# Editing an antibody Fv against an AraC/XylS-type domain

The starting design was an antibody Fv directed at an HTH araC/xylS-type domain-containing protein from Nitrospira sp. KM1.

Target sequence: MGIPFSQYLTSIRITKAKLLLTGEGLSVTDVATMLGFSDSFAFSHFFKRIEGCSPSAFKRRQTSRYDLNYKMMAL

Starting design: VH: EVQLVESGGDLVKPGGSLKLSCAASGFPFSVYYMSWVRQTPDKRLEWVATIKHDGSSTYYPDTVKGRFTISRDNAKNTLYLQMSSLKSEDTAMYYCTRALYFGDSKWILYTYWGQGTSVTVSS VL: NIMMTQSPSSLAVSAGEKVTMNCKSSQSLLNSKIKKNLLAWYQQKPGQSPKLLIYWASSRRSGVPDRFTGSGSGTDFTLTISSVQTEDLAVYYCHQGLSVSSSTFGGGTKLEIK

Predicted starting complex, target first:
Amino acid sequence: MGIPFSQYLTSIRITKAKLLLTGEGLSVTDVATMLGFSDSFAFSHFFKRIEGCSPSAFKRRQTSRYDLNYKMMAL
Amino acid sequence: EVQLVESGGDLVKPGGSLKLSCAASGFPFSVYYMSWVRQTPDKRLEWVATIKHDGSSTYYPDTVKGRFTISRDNAKNTLYLQMSSLKSEDTAMYYCTRALYFGDSKWILYTYWGQGTSVTVSS
Amino acid sequence: NIMMTQSPSSLAVSAGEKVTMNCKSSQSLLNSKIKKNLLAWYQQKPGQSPKLLIYWASSRRSGVPDRFTGSGSGTDFTLTISSVQTEDLAVYYCHQGLSVSSSTFGGGTKLEIK
Repeated sequence: MGIPFSQYLTSIRITKAKLLLTGEGLSVTDVATMLGFSDSFAFSHFFKRIEGCSPSAFKRRQTSRYDLNYKMMAL
Repeated sequence: EVQLVESGGDLVKPGGSLKLSCAASGFPFSVYYMSWVRQTPDKRLEWVATIKHDGSSTYYPDTVKGRFTISRDNAKNTLYLQMSSLKSEDTAMYYCTRALYFGDSKWILYTYWGQGTSVTVSS
Repeated sequence: NIMMTQSPSSLAVSAGEKVTMNCKSSQSLLNSKIKKNLLAWYQQKPGQSPKLLIYWASSRRSGVPDRFTGSGSGTDFTLTISSVQTEDLAVYYCHQGLSVSSSTFGGGTKLEIK
């Protein structure tokens, strides 16, 4: 039983979102646009569903621990 | 702490070949498009090649199409540029770049650049 | 082919002065799908590689000082530095990246500090 295709696509999108928010330092609104969301609300809903926090909260909280958390996720 | 380290630049004669490498670290290499951009002695910047994150598509301007091949090894976090039939006009500093690239009508930003590797094509 | 034309080719100012440099494209850079102009500005300091300053004509990348302002739309774009600092000595390049197969830089504007 393999990983569902939709789950695979979601993991790629969330990884890109995290990198754009913290690694590139882009605004939440611009990240939503770059990832093809219709608006920043749709992006925030998607991100919160997967990560358990808003994109803005993630951007603020992850600065000091980003590399460790990212490596453990091994996406 | 994103790092892009180019190597393999050299002096070669016209008609010669050279393979450039770019070692990437500090980011998930396999999710990014990568590009080569060169800077000629007159300081002009020219896009040279782009490769999709999984290596499935490559893109070139007419100036190098058929002579240059971009490739990647995602297991080694390494980008390559194979250059052949080199001309004096190919003399430049070659930069490895990380690109932001999304959507169907794709657009590109070069968000990180290495220090470059120098290629000189001269008799 | 999209031509990118920058002016002036060089200029010299004293620290603290305001500078404006221009970029023109031969075609509109407006992407109708996202309503953004696909114009970027890169800064290259002496002996360094280029760095992205401004994307989408007017969005500053994180860490770029607010004295740098990008503006313009369609085919006409400007980069303004409101109070030039000595570390702003660089060549500034505009860039269009409308597709994977269309990526063109302007010829650059060299900024010197008197």

All structures and effects on binding described here were computed, not measured. Binder residues carry H: or L: for the heavy or light chain and are numbered sequentially along each; target residues have no prefix.

In the starting model, CDR-H3 held target E24 through a salt bridge from H:R98 and a hydrogen bond from H:T111, while H:L100, H:F102 and H:W107 covered a hydrophobic patch formed by L20, M34 and L35. H:P28 rested against L19 and Y70. The light chain lay along the stretch from E24 to M34, using L:Y55, L:W56, L:R61 and L:S62.

## 1. H:Y112G

Introduced into the starting design, H:Y112G was predicted to be about neutral for binding. This CDR-H3 tyrosine had only grazed G23, and glycine made no lasting contact, so there was apparently little to lose. The edit was not kept.

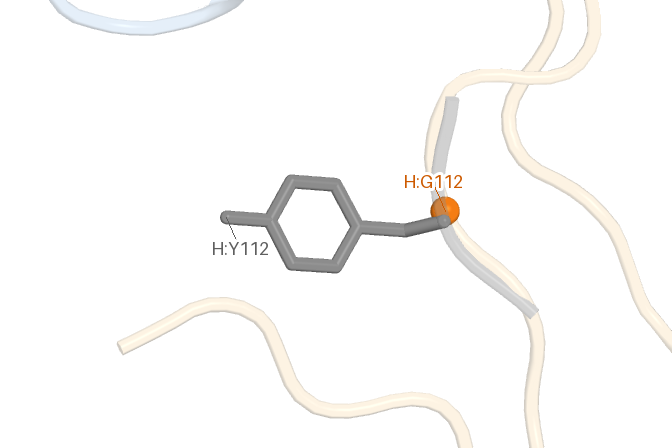
H:Y112G, with the old binder overlaid on the new pose and no target residue near enough to draw; close-ups show old side chains in gray, new ones in orange and target residues in blue. Each close-up shows one of several predicted models, with close polar atoms joined by dashes; only those that persist from model to model count as bonds in the text.

## 2. L:Y55R

Carrying L:Y55R, the binder formed a weaker predicted interaction than the running best. The framework tyrosine had packed against L26 and D30 and hydrogen-bonded to D30. Arginine might seem a natural partner for aspartate, but it could not be placed reliably. The flat ring and its hydroxyl probably suited this surface better, and tyrosine stayed.

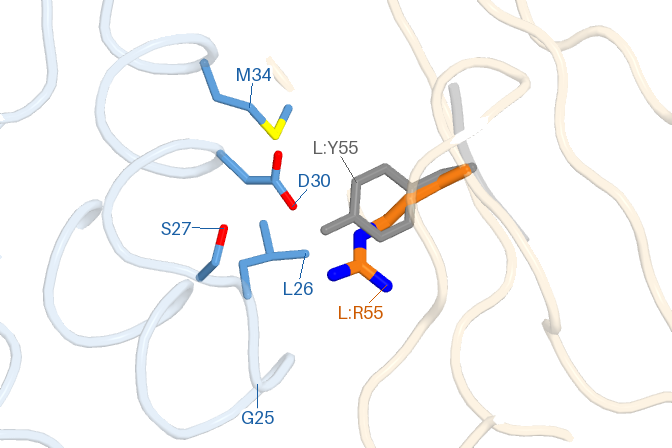
L:Y55R beside target G25, L26, S27, D30 and M34.

## 3. L:S62D

Between L:S62D and the running best, the predicted advantage went to the variant. Serine in CDR-L2 had simply rested on G25. Aspartate preserved that contact and added a backbone-to-backbone hydrogen bond with G25 and a salt bridge with K59, while L:R61 also settled against G25. Pairing an acid with the lysine plausibly helped anchor the loop. This design became the running best.

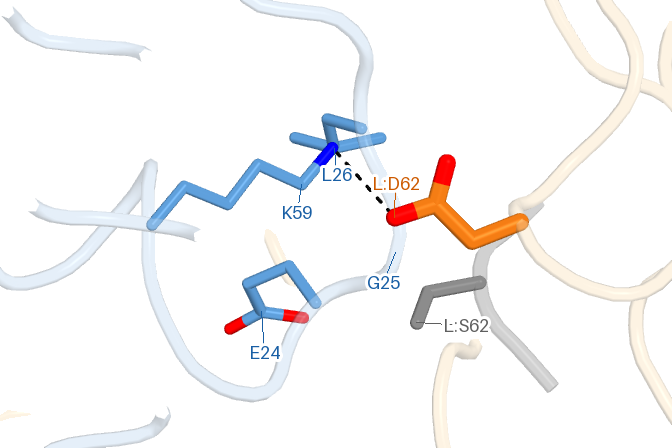
L:S62D beside target E24, G25, L26 and K59.

## 4. H:F102H

H:F102H left modelled binding much as it was. Both rings packed against M34 from CDR-H3, suggesting that this contact tolerated a more polar ring. Elsewhere, H:L100 reached M34 and L:R61 gained a salt bridge with E24, while H:Y32 lost its hydrogen bond to E24. Phenylalanine was retained.

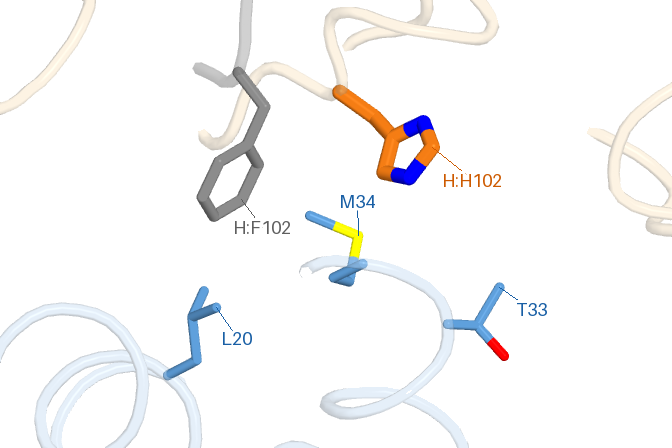
H:F102H with target L20, T33 and M34.

## 5. L:R61N

In this binder, L:R61N was a large setback for predicted binding. In the running best, the CDR-L2 arginine had hydrogen-bonded to the E24 backbone and leaned on G25. Asparagine gave no trustworthy pose, so the cause is uncertain, but it lacks both the reach and the positive charge that would suit the surroundings of E24. The edit was dropped.

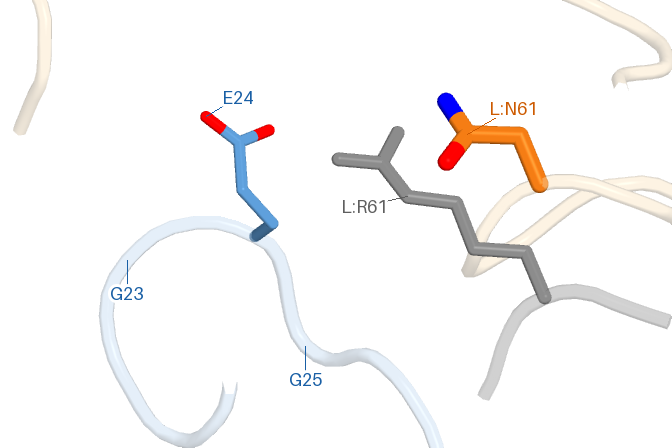
L:R61N with target G23, E24 and G25.

## 6. L:I34V

With L:I34V, the computed interaction roughly matched that of the running best. Isoleucine and valine both touched T33 from CDR-L1, so the smaller branched side chain seemed sufficient for this contact. The running best was unchanged.

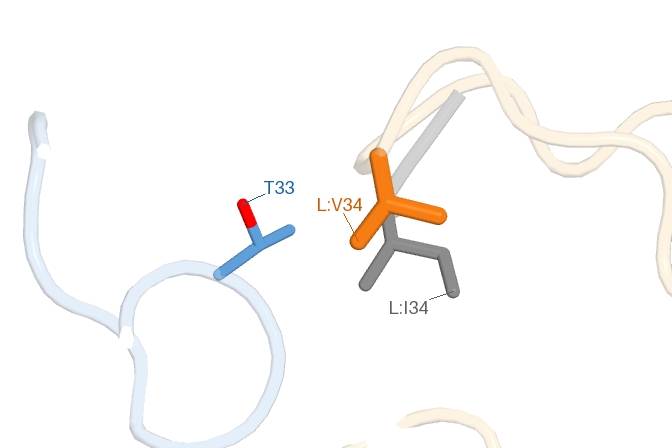
L:I34V next to target T33.

## 7. H:Y112R

H:Y112R against the running best was close to a tie in predicted binding. The tyrosine here lay against G23 and hydrogen-bonded to its backbone, whereas arginine found no stable partner. H:Y32 gained packing against E24, and L:R61 traded its G25 contact for an E24 salt bridge, perhaps compensating. As with glycine, replacing the tyrosine mattered little, and the edit was set aside.

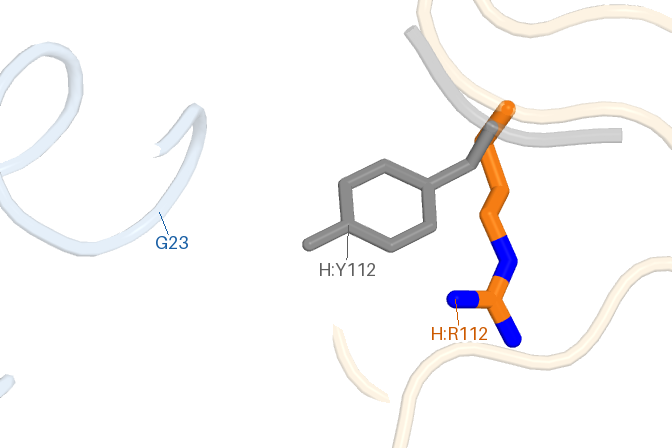
H:Y112R next to target G23.

## 8. L:W56T

The predicted effect of L:W56T was to weaken binding. The CDR-L2 tryptophan had spread across D30, T33 and M34, while threonine only brushed D30. Salt bridges appeared from L:K36 to D30 and from L:R61 to E24, but apparently could not replace the broad surface of the indole ring. Tryptophan stayed.

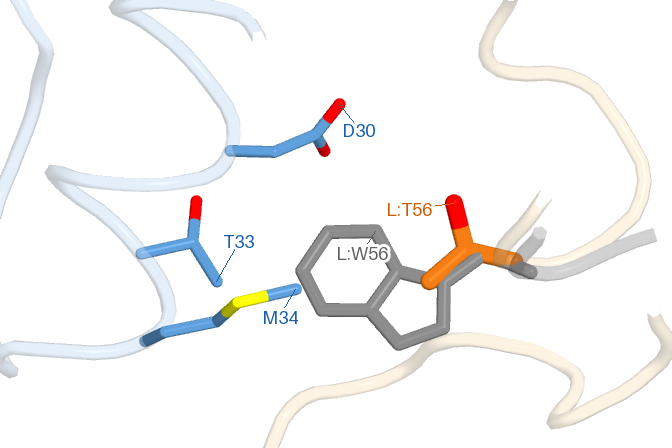
L:W56T with target D30, T33 and M34.

## 9. H:S105R

Placed in the running best, H:S105R was an essentially neutral change for modelled binding. Neither residue engaged the target consistently from this CDR-H3 position, although L:Y55 picked up a contact with M34. A charge without a partner presumably had little to offer, and it was not carried forward.

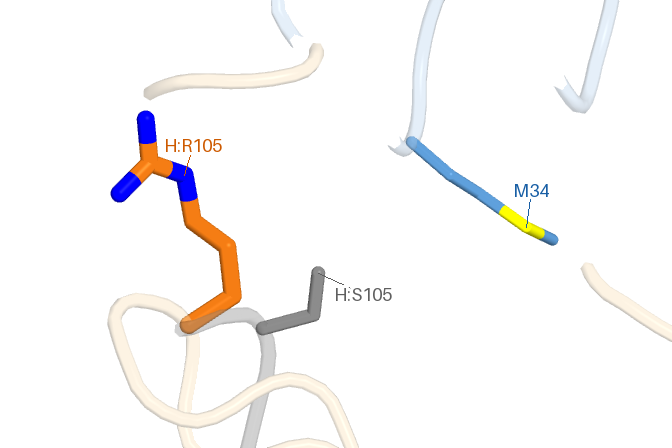
H:S105R with target M34.

## 10. L:D62F

Bearing L:D62F, the binder was expected to hold the target less tightly than the running best. Phenylalanine still lay against G25, but the backbone hydrogen bond and the K59 salt bridge disappeared. L:Y55 also lost its bond to the S27 backbone, and L:R61 its contact with G25. Hydrophobic bulk seemed a poor substitute for these polar links, so aspartate remained.

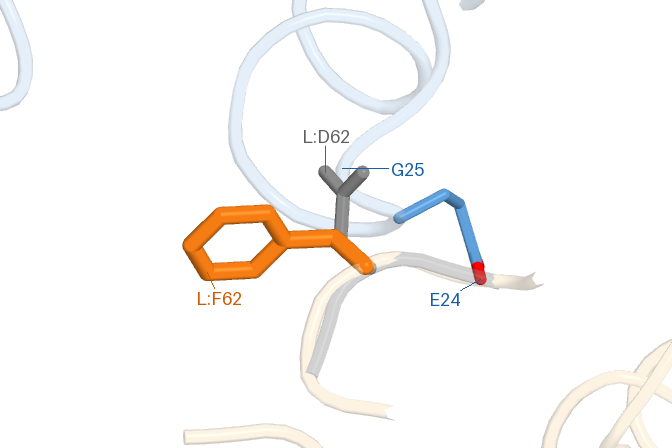
L:D62F with target E24 and G25, the old binder overlaid on the new pose.

## 11. H:T111R

When H:T111R was compared with the running best, predicted binding favored the running best. The CDR-H3 threonine had packed against E24 and hydrogen-bonded to it. Arginine formed a salt bridge with E24 and bonded to the backbones of G23 and E24.

However, H:L100 lost contact with L20, and L:Y55 and L:R61 lost their bonds to the S27 and E24 backbones, respectively. The larger residue may have crowded an already occupied site, costing more across the interface than it gained locally. Threonine was kept.

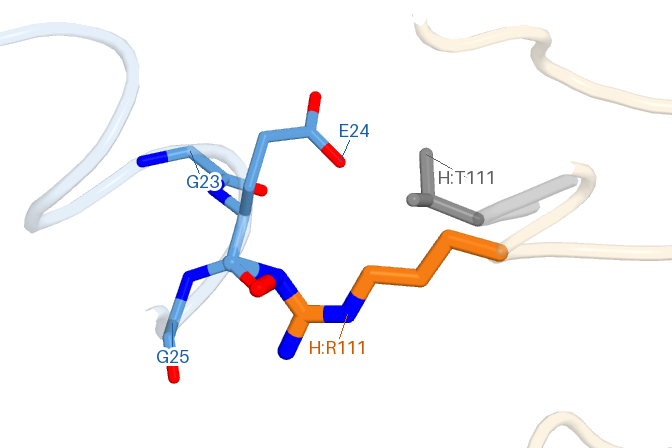
H:T111R with target G23, E24 and G25.

## 12. L:D62N

L:D62N weakened computed binding. Asparagine, similar in shape to aspartate but uncharged, preserved the packing and backbone hydrogen bond with G25 and lost only the K59 salt bridge. This close comparison pointed to the negative charge as the valuable feature, and aspartate again stayed.

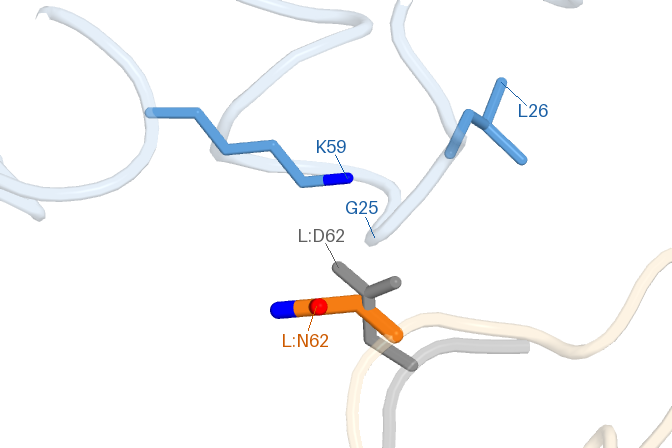
L:D62N with target G25, L26 and K59.

## 13. H:S105A

Introduced into this binder, H:S105A made little difference to predicted binding. Alanine, like serine and arginine before it, formed no persistent contact, consistent with a position that contributed little to the interface. Serine was retained.

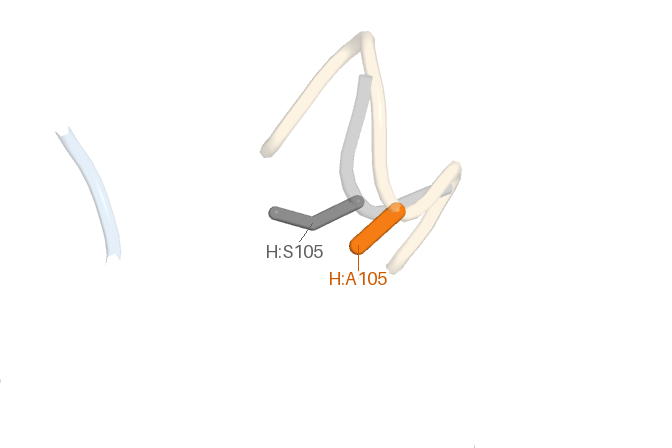
H:S105A, with the old binder overlaid on the new pose and no target residue near enough to draw.

## 14. H:W107T

Carrying H:W107T, the binder formed a stronger predicted interaction than the running best. This CDR-H3 tryptophan had touched M34 in the starting design but no longer held a steady contact, and neither did threonine. H:Y32 gained packing against E24, and L:R61 exchanged its G25 contact for an E24 salt bridge.

Removing bulk may have let the loop settle, but the same shifts accompanied H:Y112R without benefit, so the contacts did not fully explain the gain. This design became the running best, with L:S62D still in place.

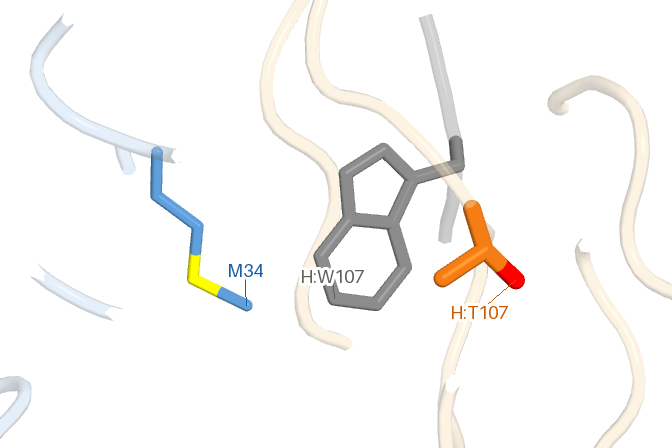
H:W107T with target M34.

## 15. H:P28V

Set against the running best, H:P28V had the advantage in modelled binding. Proline in CDR-H1 had rested on L19, whereas valine met Y70. H:H53 gained a hydrogen bond to the M73 backbone, and H:Y112 packed against G23 and bonded to its backbone, although the H:Y32 packing and L:R61 salt bridge at E24 were lost.

Valine kept the position hydrophobic while lifting proline's backbone constraint, which may have improved the fit to the target's C-terminal tail. The edit was carried forward.

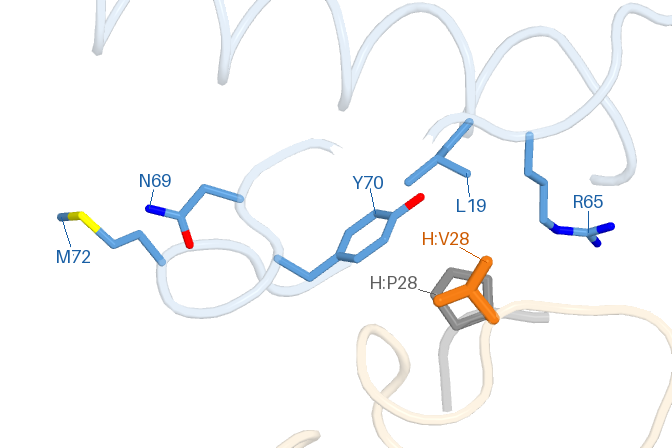
H:P28V with target L19, R65, N69, Y70 and M72.

## 16. H:A99I

H:A99I left predicted binding about where it stood. The CDR-H3 alanine had made glancing contact with L75, and isoleucine made none that lasted. Neighboring H:L100 lost L75 but gained L26 and M34, while H:H53 lost its bond to M73. These changes may have balanced out, and the edit was not adopted.

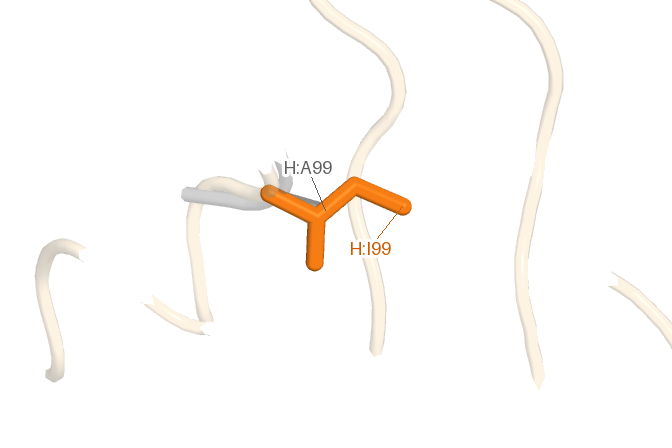
H:A99I, with no target residue near enough to draw.

## The final design and what the target wants

The best design combined L:S62D, H:W107T and H:P28V. It was predicted to bind far better than the starting design, with moderate confidence in the modelled interface.

Final design: VH: EVQLVESGGDLVKPGGSLKLSCAASGFVFSVYYMSWVRQTPDKRLEWVATIKHDGSSTYYPDTVKGRFTISRDNAKNTLYLQMSSLKSEDTAMYYCTRALYFGDSKTILYTYWGQGTSVTVSS VL: NIMMTQSPSSLAVSAGEKVTMNCKSSQSLLNSKIKKNLLAWYQQKPGQSPKLLIYWASSRRDGVPDRFTGSGSGTDFTLTISSVQTEDLAVYYCHQGLSVSSSTFGGGTKLEIK

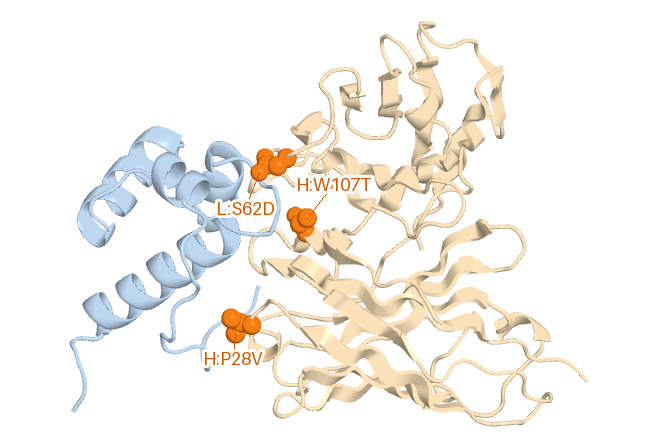
The final complex, with the target in pale blue, the binder in pale orange and side chains that differ from the start as orange spheres.

The predictions favored a polar grip on the target's G23 to S27 loop, flanked by hydrophobic packing. H:R98, H:T111 and H:Y32 surrounded E24, and H:L100 and H:F102 covered L20, M34 and L35. CDR-H1 and H:H53 held the tail from Y70 to L75. Several of these positions were never edited, so their roles rest on modelled contacts alone.

In the light chain, the predictions favored aromatic side chains at L:Y55 and L:W56 over the surface around D30, arginine at L:R61 beside E24, and an acid at L:D62 facing K59. In the heavy chain, they preferred valine to proline at H:28 and threonine to tryptophan at H:107. The substitutions tried at H:99, H:102, H:105, H:112 and L:34 mattered little.

The changes to avoid, according to the predictions, were giving up the light-chain rings, removing the charge opposite K59, putting a bulky arginine at H:111 and, above all, replacing L:R61 with the short, neutral asparagine.